The starting design was a 63-residue helical minibinder set against an AcrR family transcriptional regulator from Novispirillum itersonii.

Target sequence: MTLFLEQGFERTSLSDILRHSKGSRSTLYEAFGNKEGLLRAMVREACHRVWDTVDPGADGEDCPGVSATREDLTAFGLHFLRTVMSPGSIAVYRIMAAEGTRFPDIARQFYDEGPKLLTDRLTAVFRRGQAEGLLMDGDARLMAQIFIGTLFSDFHVRRTLGLAPVIEEQEMAYRVGVAVDVFLTGAGRRRGG

Starting sequence: PSFFERVAERYGLSDEERELVEIFVEALKRPYGTDDEEAVRKMIEASAEYVKERYPNPENFFD

In silico complex, binder last:
């Protein structure tokens, strides 16, 4: 703690702290000051590591070529499930369940930098789908949240709690196919009679 | 096997715990950019011990 704070963030200072530290808890807290600092750094790194496959873009123009067709929604759904079911994502969700209510700003950072970005991308796809006549009119963000909820089902929460096995790629593909079918049957073009 | 893998085996880390340890190690490294092997090894051991103590695999709670 004291050495790190007095020397700042220089590379040599961190190396000195690590060389002289005793025990794991002392080492981590000396590097980050306290538990809140450690959690904040971990969440930022997790967002980079786990969610970086979603390019957030500088101005929200990161939905090139994605449409509300079955093919594109299936590809999006697979990417989403691979991301949220990854071991890193599950581990971070577990930490947020354990610590998030005590550190609401950190929980907000996690949400804003991960799940919210994916939801925002899908919302844009659905707004285009509505404008193109592929999807029924309505609240595009709510439709995106409902579709995402279908992809989660109860499986993600059971994985987070340790009540379900690691999901295999073929099972993810099956679940996405069902979710897309249900969604497009209910929200696709209307009034054919 | 890498030093990380030897630590992961020693602590019995699950896939989720391994990813969490990697996240903590990179969080320690990113602000400072160190390539010091001994420092990185201490980061790995400290992170593995902390994860097993503070955020153990939930399966231990539901067996």
């Amino acid at each position: 703690m004291t050495l790190f704070l007095e020397q700042g963030f220089e590379r040599t200072s961190l190396s000195d702290i690590l060389r002289h530290s005793k025990g794991s808890r002392s080492t981590l807290y000396e590097a980050f000051g306290n538990k809140e600092g450690l959690l904040r750094a971990m969440v930022r790194e997790a967002c980079h590591r786990v969610w970086d496959t979603v390019d957030p873009g500088a101005d929200g123009e990161d939905c090139p070529g994605v449409s509300a067709t079955r093919e594109d929604l299936t590809a999006f759904g697979l990417h989403f499930l691979r991301t949220v079911m990854s071991p890193g994502s599950i581990a971070v969700y577990r930490i947020m369940a354990a610590e998030g209510t005590r550190f609401p700003d950190i929980a907000r950072q996690f949400y804003d930098e991960g799940p919210k970005l994916l939801t925002d991308r899908l919302t844009a796809v659905f707004r285009r789908g509505q404008a193109e006549g592929l999807l029924m009119d309505g609240d595009a963000r709510l439709m995106a949240q409902i579709f995402i909820g279908t992809l989660f089902s109860d499986f993600h929460v059971r994985r987070t709690l340790g009540l379900a096995p690691v999901i295999e790629e073929q099972e993810m593909a099956y679940r996405v196919g069902v979710a897309v079918d249900v969604f497009l049957t209910g929200a696709g073009r209307r009034r054919g009679g | 096997p890498s030093f990380f893998e030897r630590v992961a085996e020693r602590y019995g880390l699950s896939d989720e715990e391994r990813e969490l340890v990697e996240i903590f190690v990179e969080a320690l490294k990113r602000p400072y950019g160190t390539d010091d092997e001994e420092a990185v090894r201490k980061m790995i051991e400290a992170s593995a011990e902390y994860v097993k103590e503070r955020y153990p695999n939930p399966e231990n709670f539901f067996d």

The binder lay on the target mainly through its second and third helices. Its Leu20, Ile23, Phe24 and Tyr50 covered a nonpolar surface that included target Leu28, Leu38, Met42 and Ile95, while its glutamates paired with arginines around the edge. All structures and binding outcomes here were predicted by computer, not measured.

Trial 1 changed Glu19 to Lys in the second helix and Glu53 to Ser in the third. The glutamates had formed salt bridges with target Arg49 and Arg25, respectively. The pair was predicted to impair binding, and no reliable pose emerged. Losing both bridges while bringing a positive charge toward an arginine was a plausible cause.

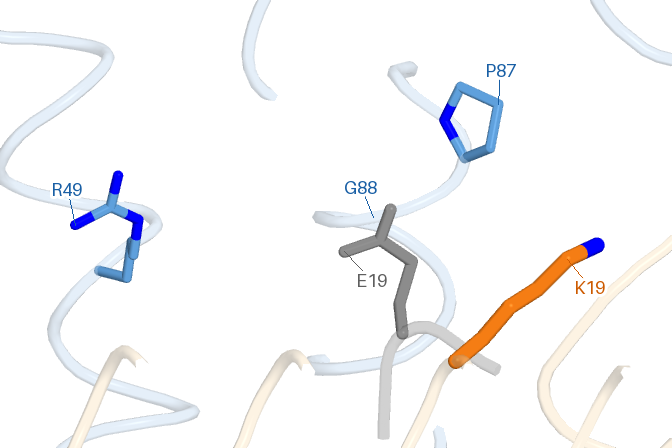
Glu19 to Lys near target Arg49, Pro87 and Gly88, with the old side chain gray, the new one orange and target residues blue. In every panel, a dashed line is a polar contact in that particular model; the discussion ignores those that don't recur across predictions.

Trial 2 combined Glu16 to Pro with Leu28 to Ile, both in the second helix. Glu16 had paired with target Arg159, and Leu28 had rested on target Leu28 and Phe32. By the model, the variant was less likely to bind, and its placement was uncertain. Proline removes the charge and can strain a helix, while isoleucine branches closer to the backbone than leucine; either could have mattered.

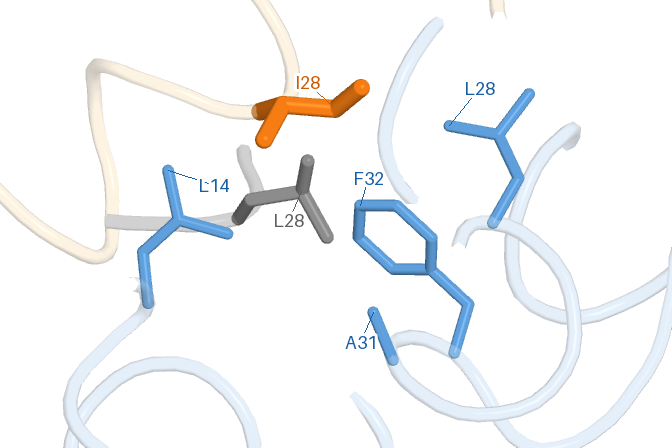
Leu28 to Ile beside target Leu14, Leu28, Ala31 and Phe32.

Trial 3 introduced Leu28 to Phe, Arg30 to Asn and Tyr50 to Ser. Besides the leucine's contacts, this involved Arg30's salt bridge to target Glu45 and Tyr50's packing against target Leu28 and Leu38. Predicted binding fell, with no dependable pose. Serine probably left much of the nonpolar patch uncovered, and asparagine could not supply the charge.

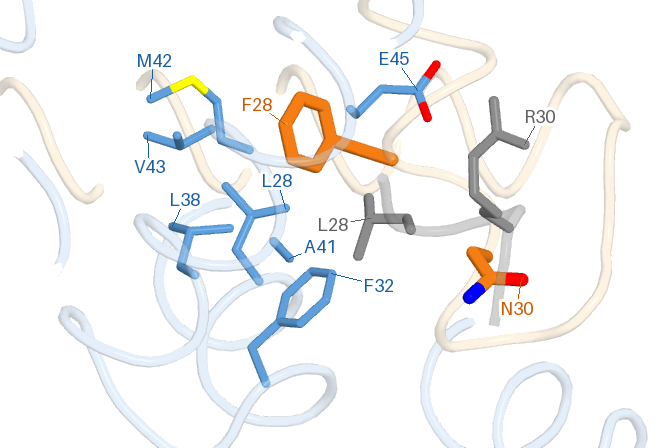
Leu28 to Phe and Arg30 to Asn, overlaid on the earlier pose near target Leu28, Phe32 and Glu45.

In trial 4 the mutations were Ile23 to Asn, Ala27 to Tyr and Tyr50 to Phe. Ile23 had lain against target Met42, Glu45, Ala46 and Arg49, Ala27 against target Ala41, and Tyr50 on its two leucines. Together they were predicted to impair binding, and the model settled on no pose. A polar group at 23 or crowding at 27 may have masked any effect at 50.

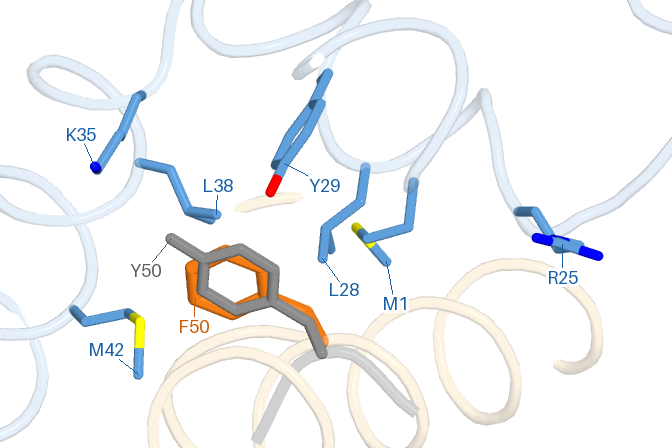
Tyr50 to Phe among target Leu28, Tyr29 and Leu38.

Trial 5 made Glu16 to Asp, Tyr32 to Glu and Glu59 to Ala. Glu16 had reached target Arg159, Tyr32 had covered target Phe9 and Leu14, and Glu59, in the fourth helix, had no lasting partner. The model judged binding less likely and could not place the binder reliably. Aspartate may have been too short, and glutamate was a poor chemical match for the ring's nonpolar neighbors.

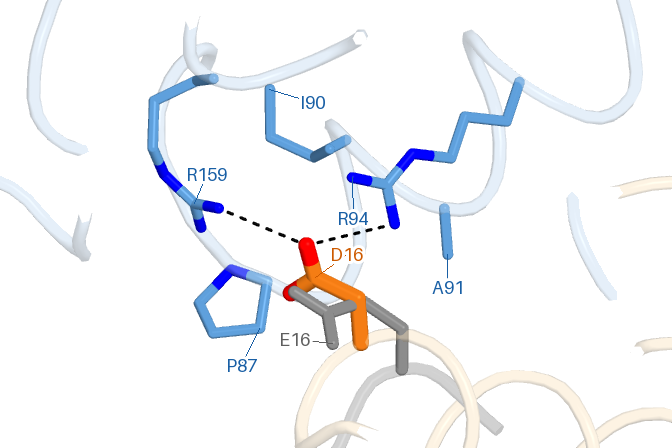
Glu16 to Asp near target Pro87, Arg94 and Arg159.

Trial 6 paired Tyr32 to Phe with Arg54 to Asn. Tyr32 ended the second helix, on target Phe9 and Leu14; Arg54, in the third, bridged to target Glu99 but lay near target Lys35 and Arg102. This combination was predicted to improve binding and became the working design. Phe32 packed against target Arg11 and Leu14, Asn54 grazed target Arg25, and binder Leu20 and Pro56 gained contacts. Relief of charge repulsion, a less polar ring, or both may have outweighed the lost salt bridge.

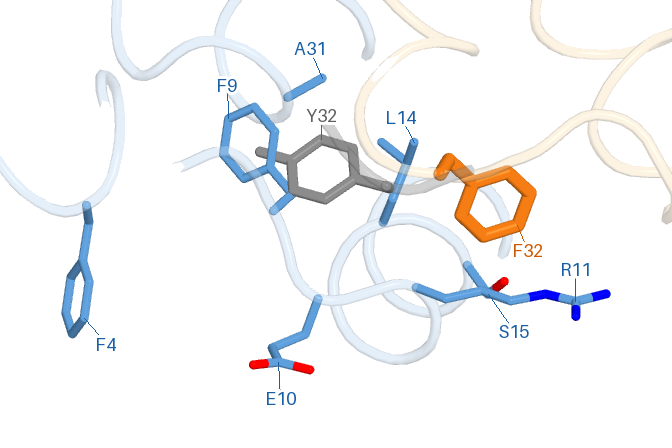
Tyr32 to Phe beside target Phe9, Arg11 and Leu14.

Trial 7 tested Asp15 to Lys and Arg30 to Lys in the second helix. Asp15 had touched target Pro87, while Arg30 paired with target Glu45 and leaned on target His48. The variant was much less likely to bind, by the model, and had no trustworthy pose. The charge reversal near an arginine-rich part of the target was one suspect, and lysine's more limited hydrogen bonding at 30 another.

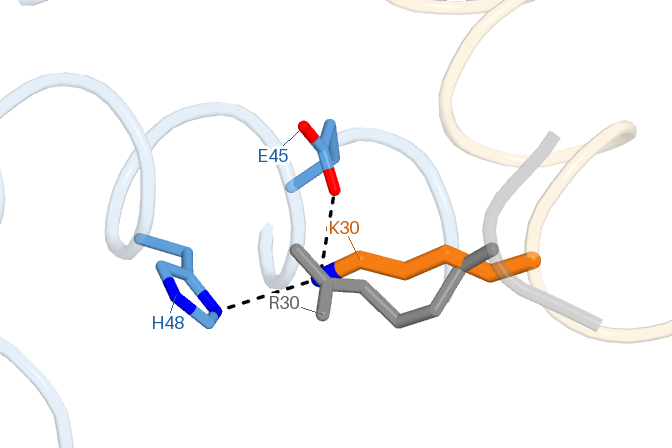
Arg30 to Lys near target Glu45 and His48.

Trial 8 brought together Glu26 to Arg, Lys42 to Glu and Tyr50 to Phe. Glu26 had sat against the like-charged target Glu45, Lys42 had hydrogen-bonded to the backbone of target Leu18, and Tyr50 had touched target Leu28, Tyr29 and Leu38. Binding was predicted to suffer, and the pose was unresolved. Glutamate cannot donate lysine's hydrogen bond, which may have contributed.

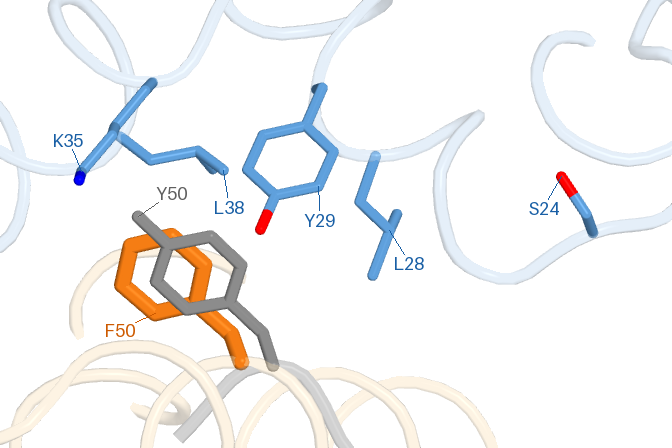
Tyr50 to Phe near target Ser24, Leu28, Tyr29 and Leu38.

Trial 9 joined Pro31 to Lys, Ala39 to Glu and Tyr50 to Phe. Pro31, late in the second helix, had only brushed target Phe9, and Ala39, in the third, had only brushed target Leu18; Tyr50 sat as before. The set was predicted to improve binding greatly, and all three were carried forward. Lys31 lay on target Ala31 and Phe32, Glu39 hydrogen-bonded to target Ser15, and Phe50 added target Ser24 and Arg25 to the tyrosine's contacts. Longer side chains apparently reached surface that had gone unused. Tyr50 to Phe had also appeared in two losing variants, so it could not be credited alone.

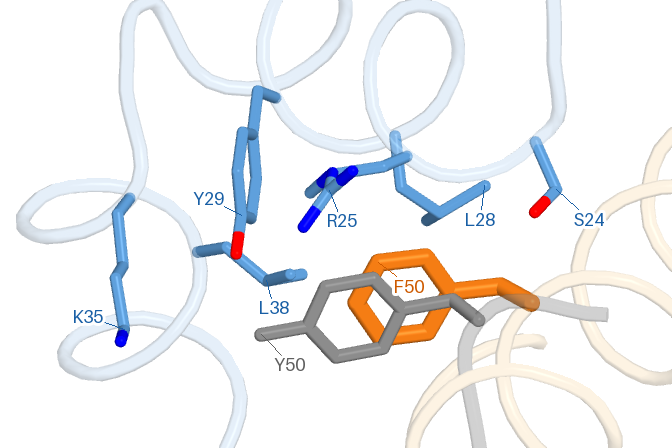
Tyr50 to Phe among target Ser24, Arg25, Leu28, Tyr29 and Leu38.

Trial 10 comprised Phe24 to Leu, Glu26 to Arg and Lys42 to Glu. Phe24 had spanned target Leu38 and Met42, Glu26 now only skimmed target Glu45, and Lys42 rested on target Leu18. The model rated this variant less likely to bind. Leu24 kept only the methionine contact, Arg26 touched target Glu45 without a salt bridge and approached target Arg49, and Glu42 stayed on the leucine. Thinner packing at 24 was a likely cost.

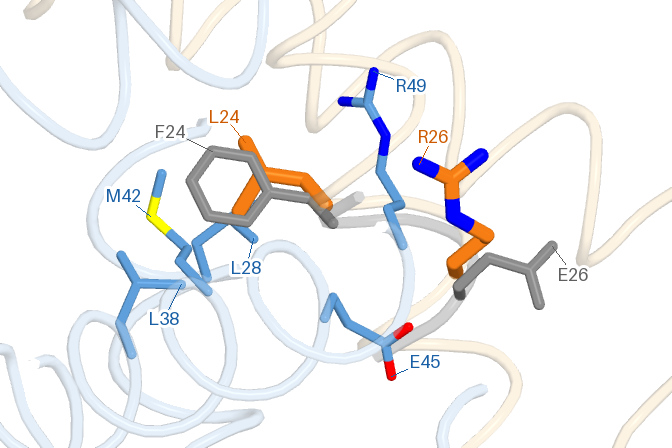
Phe24 to Leu and Glu26 to Arg near target Leu38, Met42, Glu45 and Arg49.

Trial 11 changed Glu19 to Gln, Phe24 to Tyr and Met43 to Lys. Glu19 had bridged to target Arg49 and hydrogen-bonded to the backbone of target Gly88. Phe24 had covered target Leu38 and Met42, and Met43, in the third helix, target Leu14. Predicted binding dropped sharply, leaving no credible pose. The variant gave up a charge pair and put polar groups at two nonpolar contacts, any of which could have hurt.

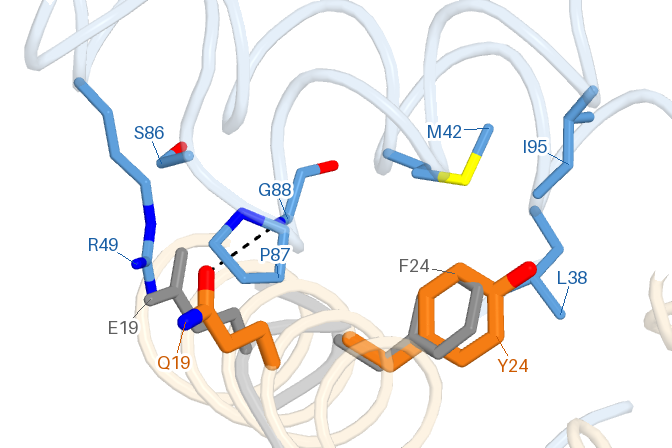
Glu19 to Gln and Phe24 to Tyr near target Leu38, Met42, Arg49 and Gly88.

Trial 12 made Glu16 to Thr and Leu28 to Tyr. Glu16 by now paired with target Arg94 and Arg159, and Leu28 lay against target Phe32. These mutations were predicted to impair binding. Thr16 touched only target Pro87, and Tyr28 made just glancing contact with the phenylalanine. The salt bridges were gone, and the larger ring seemed to offer nothing in return.

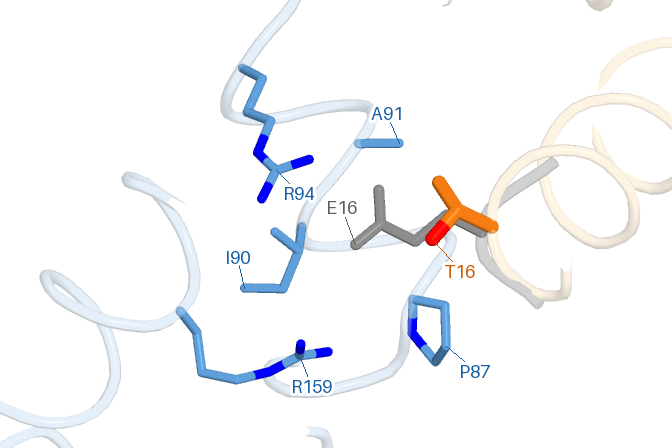
Glu16 to Thr near target Pro87, Arg94 and Arg159.

Trial 13 combined Ala27 to Glu with Phe61 to Thr. Ala27 had nestled against target Phe32, Ala41 and Glu45, whereas Phe61 had no steady target contact. By the model, binding became far less likely. Glu27 gained a salt bridge to target Arg44 but sat close to target Glu45. Repulsion in a snug site may have outweighed the bridge, though losing Phe61 could also have unsettled the binder's fold.

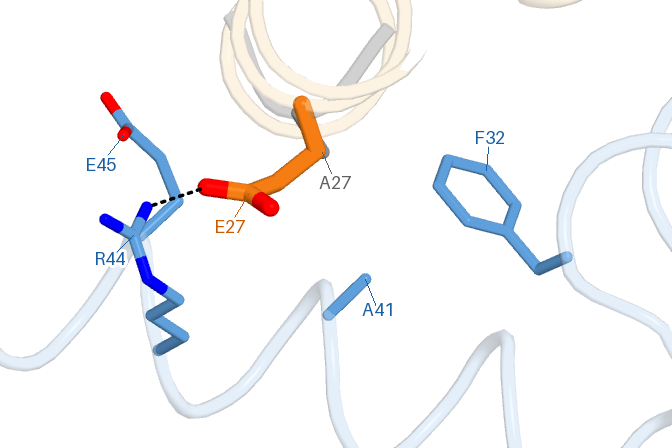
Ala27 to Glu among target Phe32, Ala41, Arg44 and Glu45.

Trial 14 paired Glu26 to Arg with Ala46 to Ile. Glu26 had skimmed target Glu45, and Ala46, in the third helix, had scarcely reached target Leu18, Thr27 and Leu28. The pair was predicted to improve binding and entered the working design. Ile46 packed against target Leu18, Ser24 and Thr27, apparently filling a gap. Arg26 formed a salt bridge with target Glu45, although it lay near target Arg49, which lost its bridge to binder Glu22. Arg26 had also featured in two losing variants, so its own contribution remained uncertain.

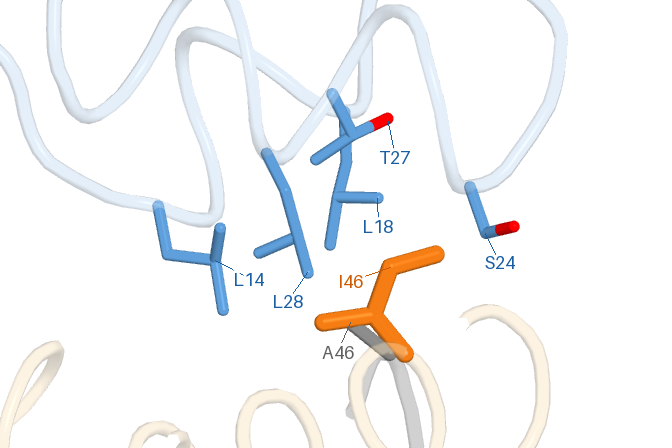
Ala46 to Ile beside target Leu18, Ser24 and Thr27.

Trial 15 introduced Glu19 to Leu, Lys42 to Arg and Ile46 to Thr. Glu19 had held target Arg49 and Gly88, Lys42 had hydrogen-bonded to target Ser15, and Ile46 had reached target Leu18. A large loss of binding was predicted. Leu19 and Arg42 kept their packing but lost the polar bonds, while Thr46 touched target Leu28 instead of Leu18. Packing alone did not seem to replace those bonds.

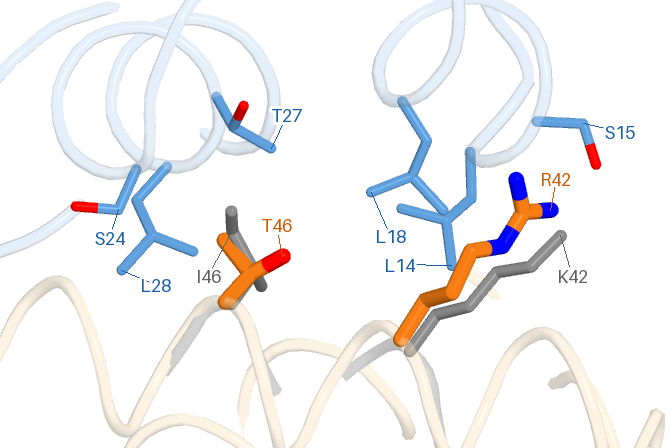
Ile46 to Thr and Lys42 to Arg near target Ser15, Leu18 and Thr27.

Trial 16 changed Glu19 to Gly and Ile46 to Ala, at the positions facing target Arg49 and Leu18. This variant was less likely to bind, by the model. Both small residues only grazed the target, and binder Lys42 lost its hydrogen bond to target Ser15. The result was consistent with a need for reach at one or both sites.

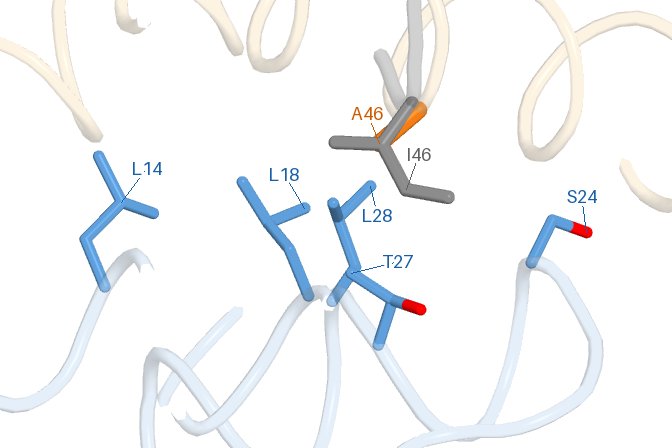
Ile46 to Ala beside target Leu18, Ser24, Thr27 and Leu28.

Trial 17 tested Glu19 to Asp and Lys31 to Arg. Glu19 had engaged target Arg49, Pro87 and Gly88, and Lys31 had rested on target Phe32. The mutations were predicted to impair binding. Yet Asp19 kept the salt bridge and added a hydrogen bond to target Ser86, and Arg31 bonded to the backbone of target Phe9 and Ala31. Binder Asp15, Leu20 and Tyr55 each lost a contact, but the contacts did not clearly explain the outcome.

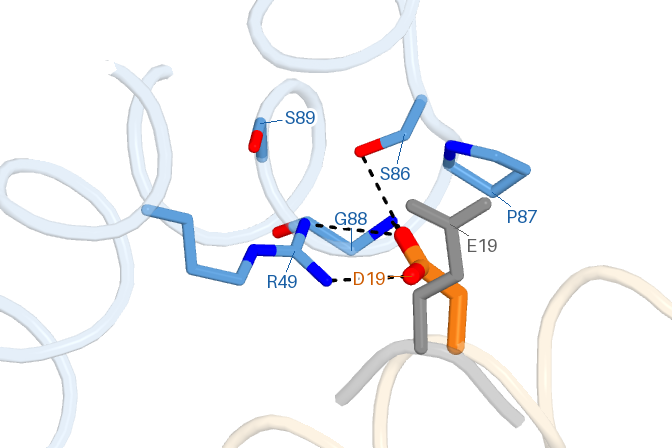
Glu19 to Asp near target Arg49, Ser86, Pro87 and Gly88.

Trial 18 made Glu19 to Arg, Phe50 to Met and Tyr55 to Phe. Glu19 had paired with target Arg49, and Phe50 had stretched from target Ser24 to Leu38. Tyr55, in a loop, had covered target Ala91 and Ile95 and hydrogen-bonded to target Arg94. The model found binding much less likely. The binder took a different pose, with Arg19 only brushing target Pro87, Met50 on target Lys35, Leu39 and Met42, and Phe55 on target Leu39. Altering several anchors at once probably undermined the earlier arrangement.

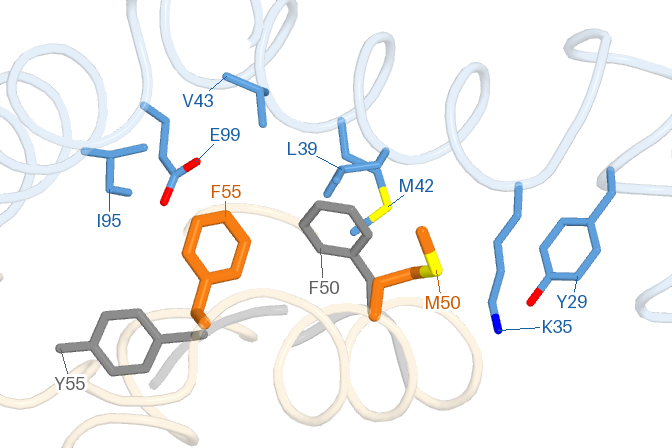
Phe50 to Met and Tyr55 to Phe, with the two binders superimposed near target Lys35, Leu39, Met42 and Ile95.

The best design overall was the working design from trial 14, which had a confidently modelled interface and was predicted to be far more likely to bind than the start. It carried Glu26 to Arg, Pro31 to Lys, Tyr32 to Phe, Ala39 to Glu, Ala46 to Ile, Tyr50 to Phe and Arg54 to Asn.

Final sequence: PSFFERVAERYGLSDEERELVEIFVRALKRKFGTDDEEEVRKMIEISAEFVKENYPNPENFFD

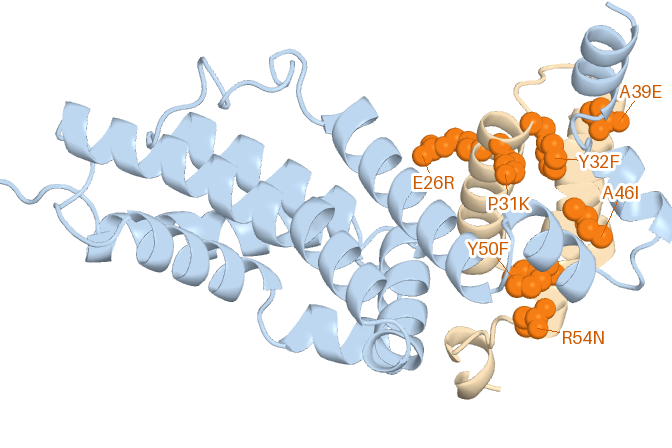
The whole final complex, with the target pale blue, the binder pale orange and side chains that differ from the start as orange spheres.

Because mutations always came in groups, the preferences at single positions were inferences. The predictions favored a nonpolar center on the binder: Leu20, Ile23 and Phe24 over target Met42, Phe50 over target Leu28 and Leu38, Phe32 and Met43 over target Leu14, and Ile46 against target Leu18. Position 27 appeared to need a small side chain, and leucine at 28 was never bettered.

Around that center, the predictions favored glutamates at binder positions 16 and 19 facing the target's arginines, and arginines at 26 and 30 facing target Glu45. Binder Glu39 and Lys42 supplied hydrogen bonds to target Ser15, Tyr55 supplied one to target Arg94, and a neutral residue at 54 avoided the nearby positive charges. The changes to avoid were polar groups in the nonpolar center, smaller side chains at 24 or 46, bulk or charge at 27, and the loss or shortening of the glutamates at 16 and 19.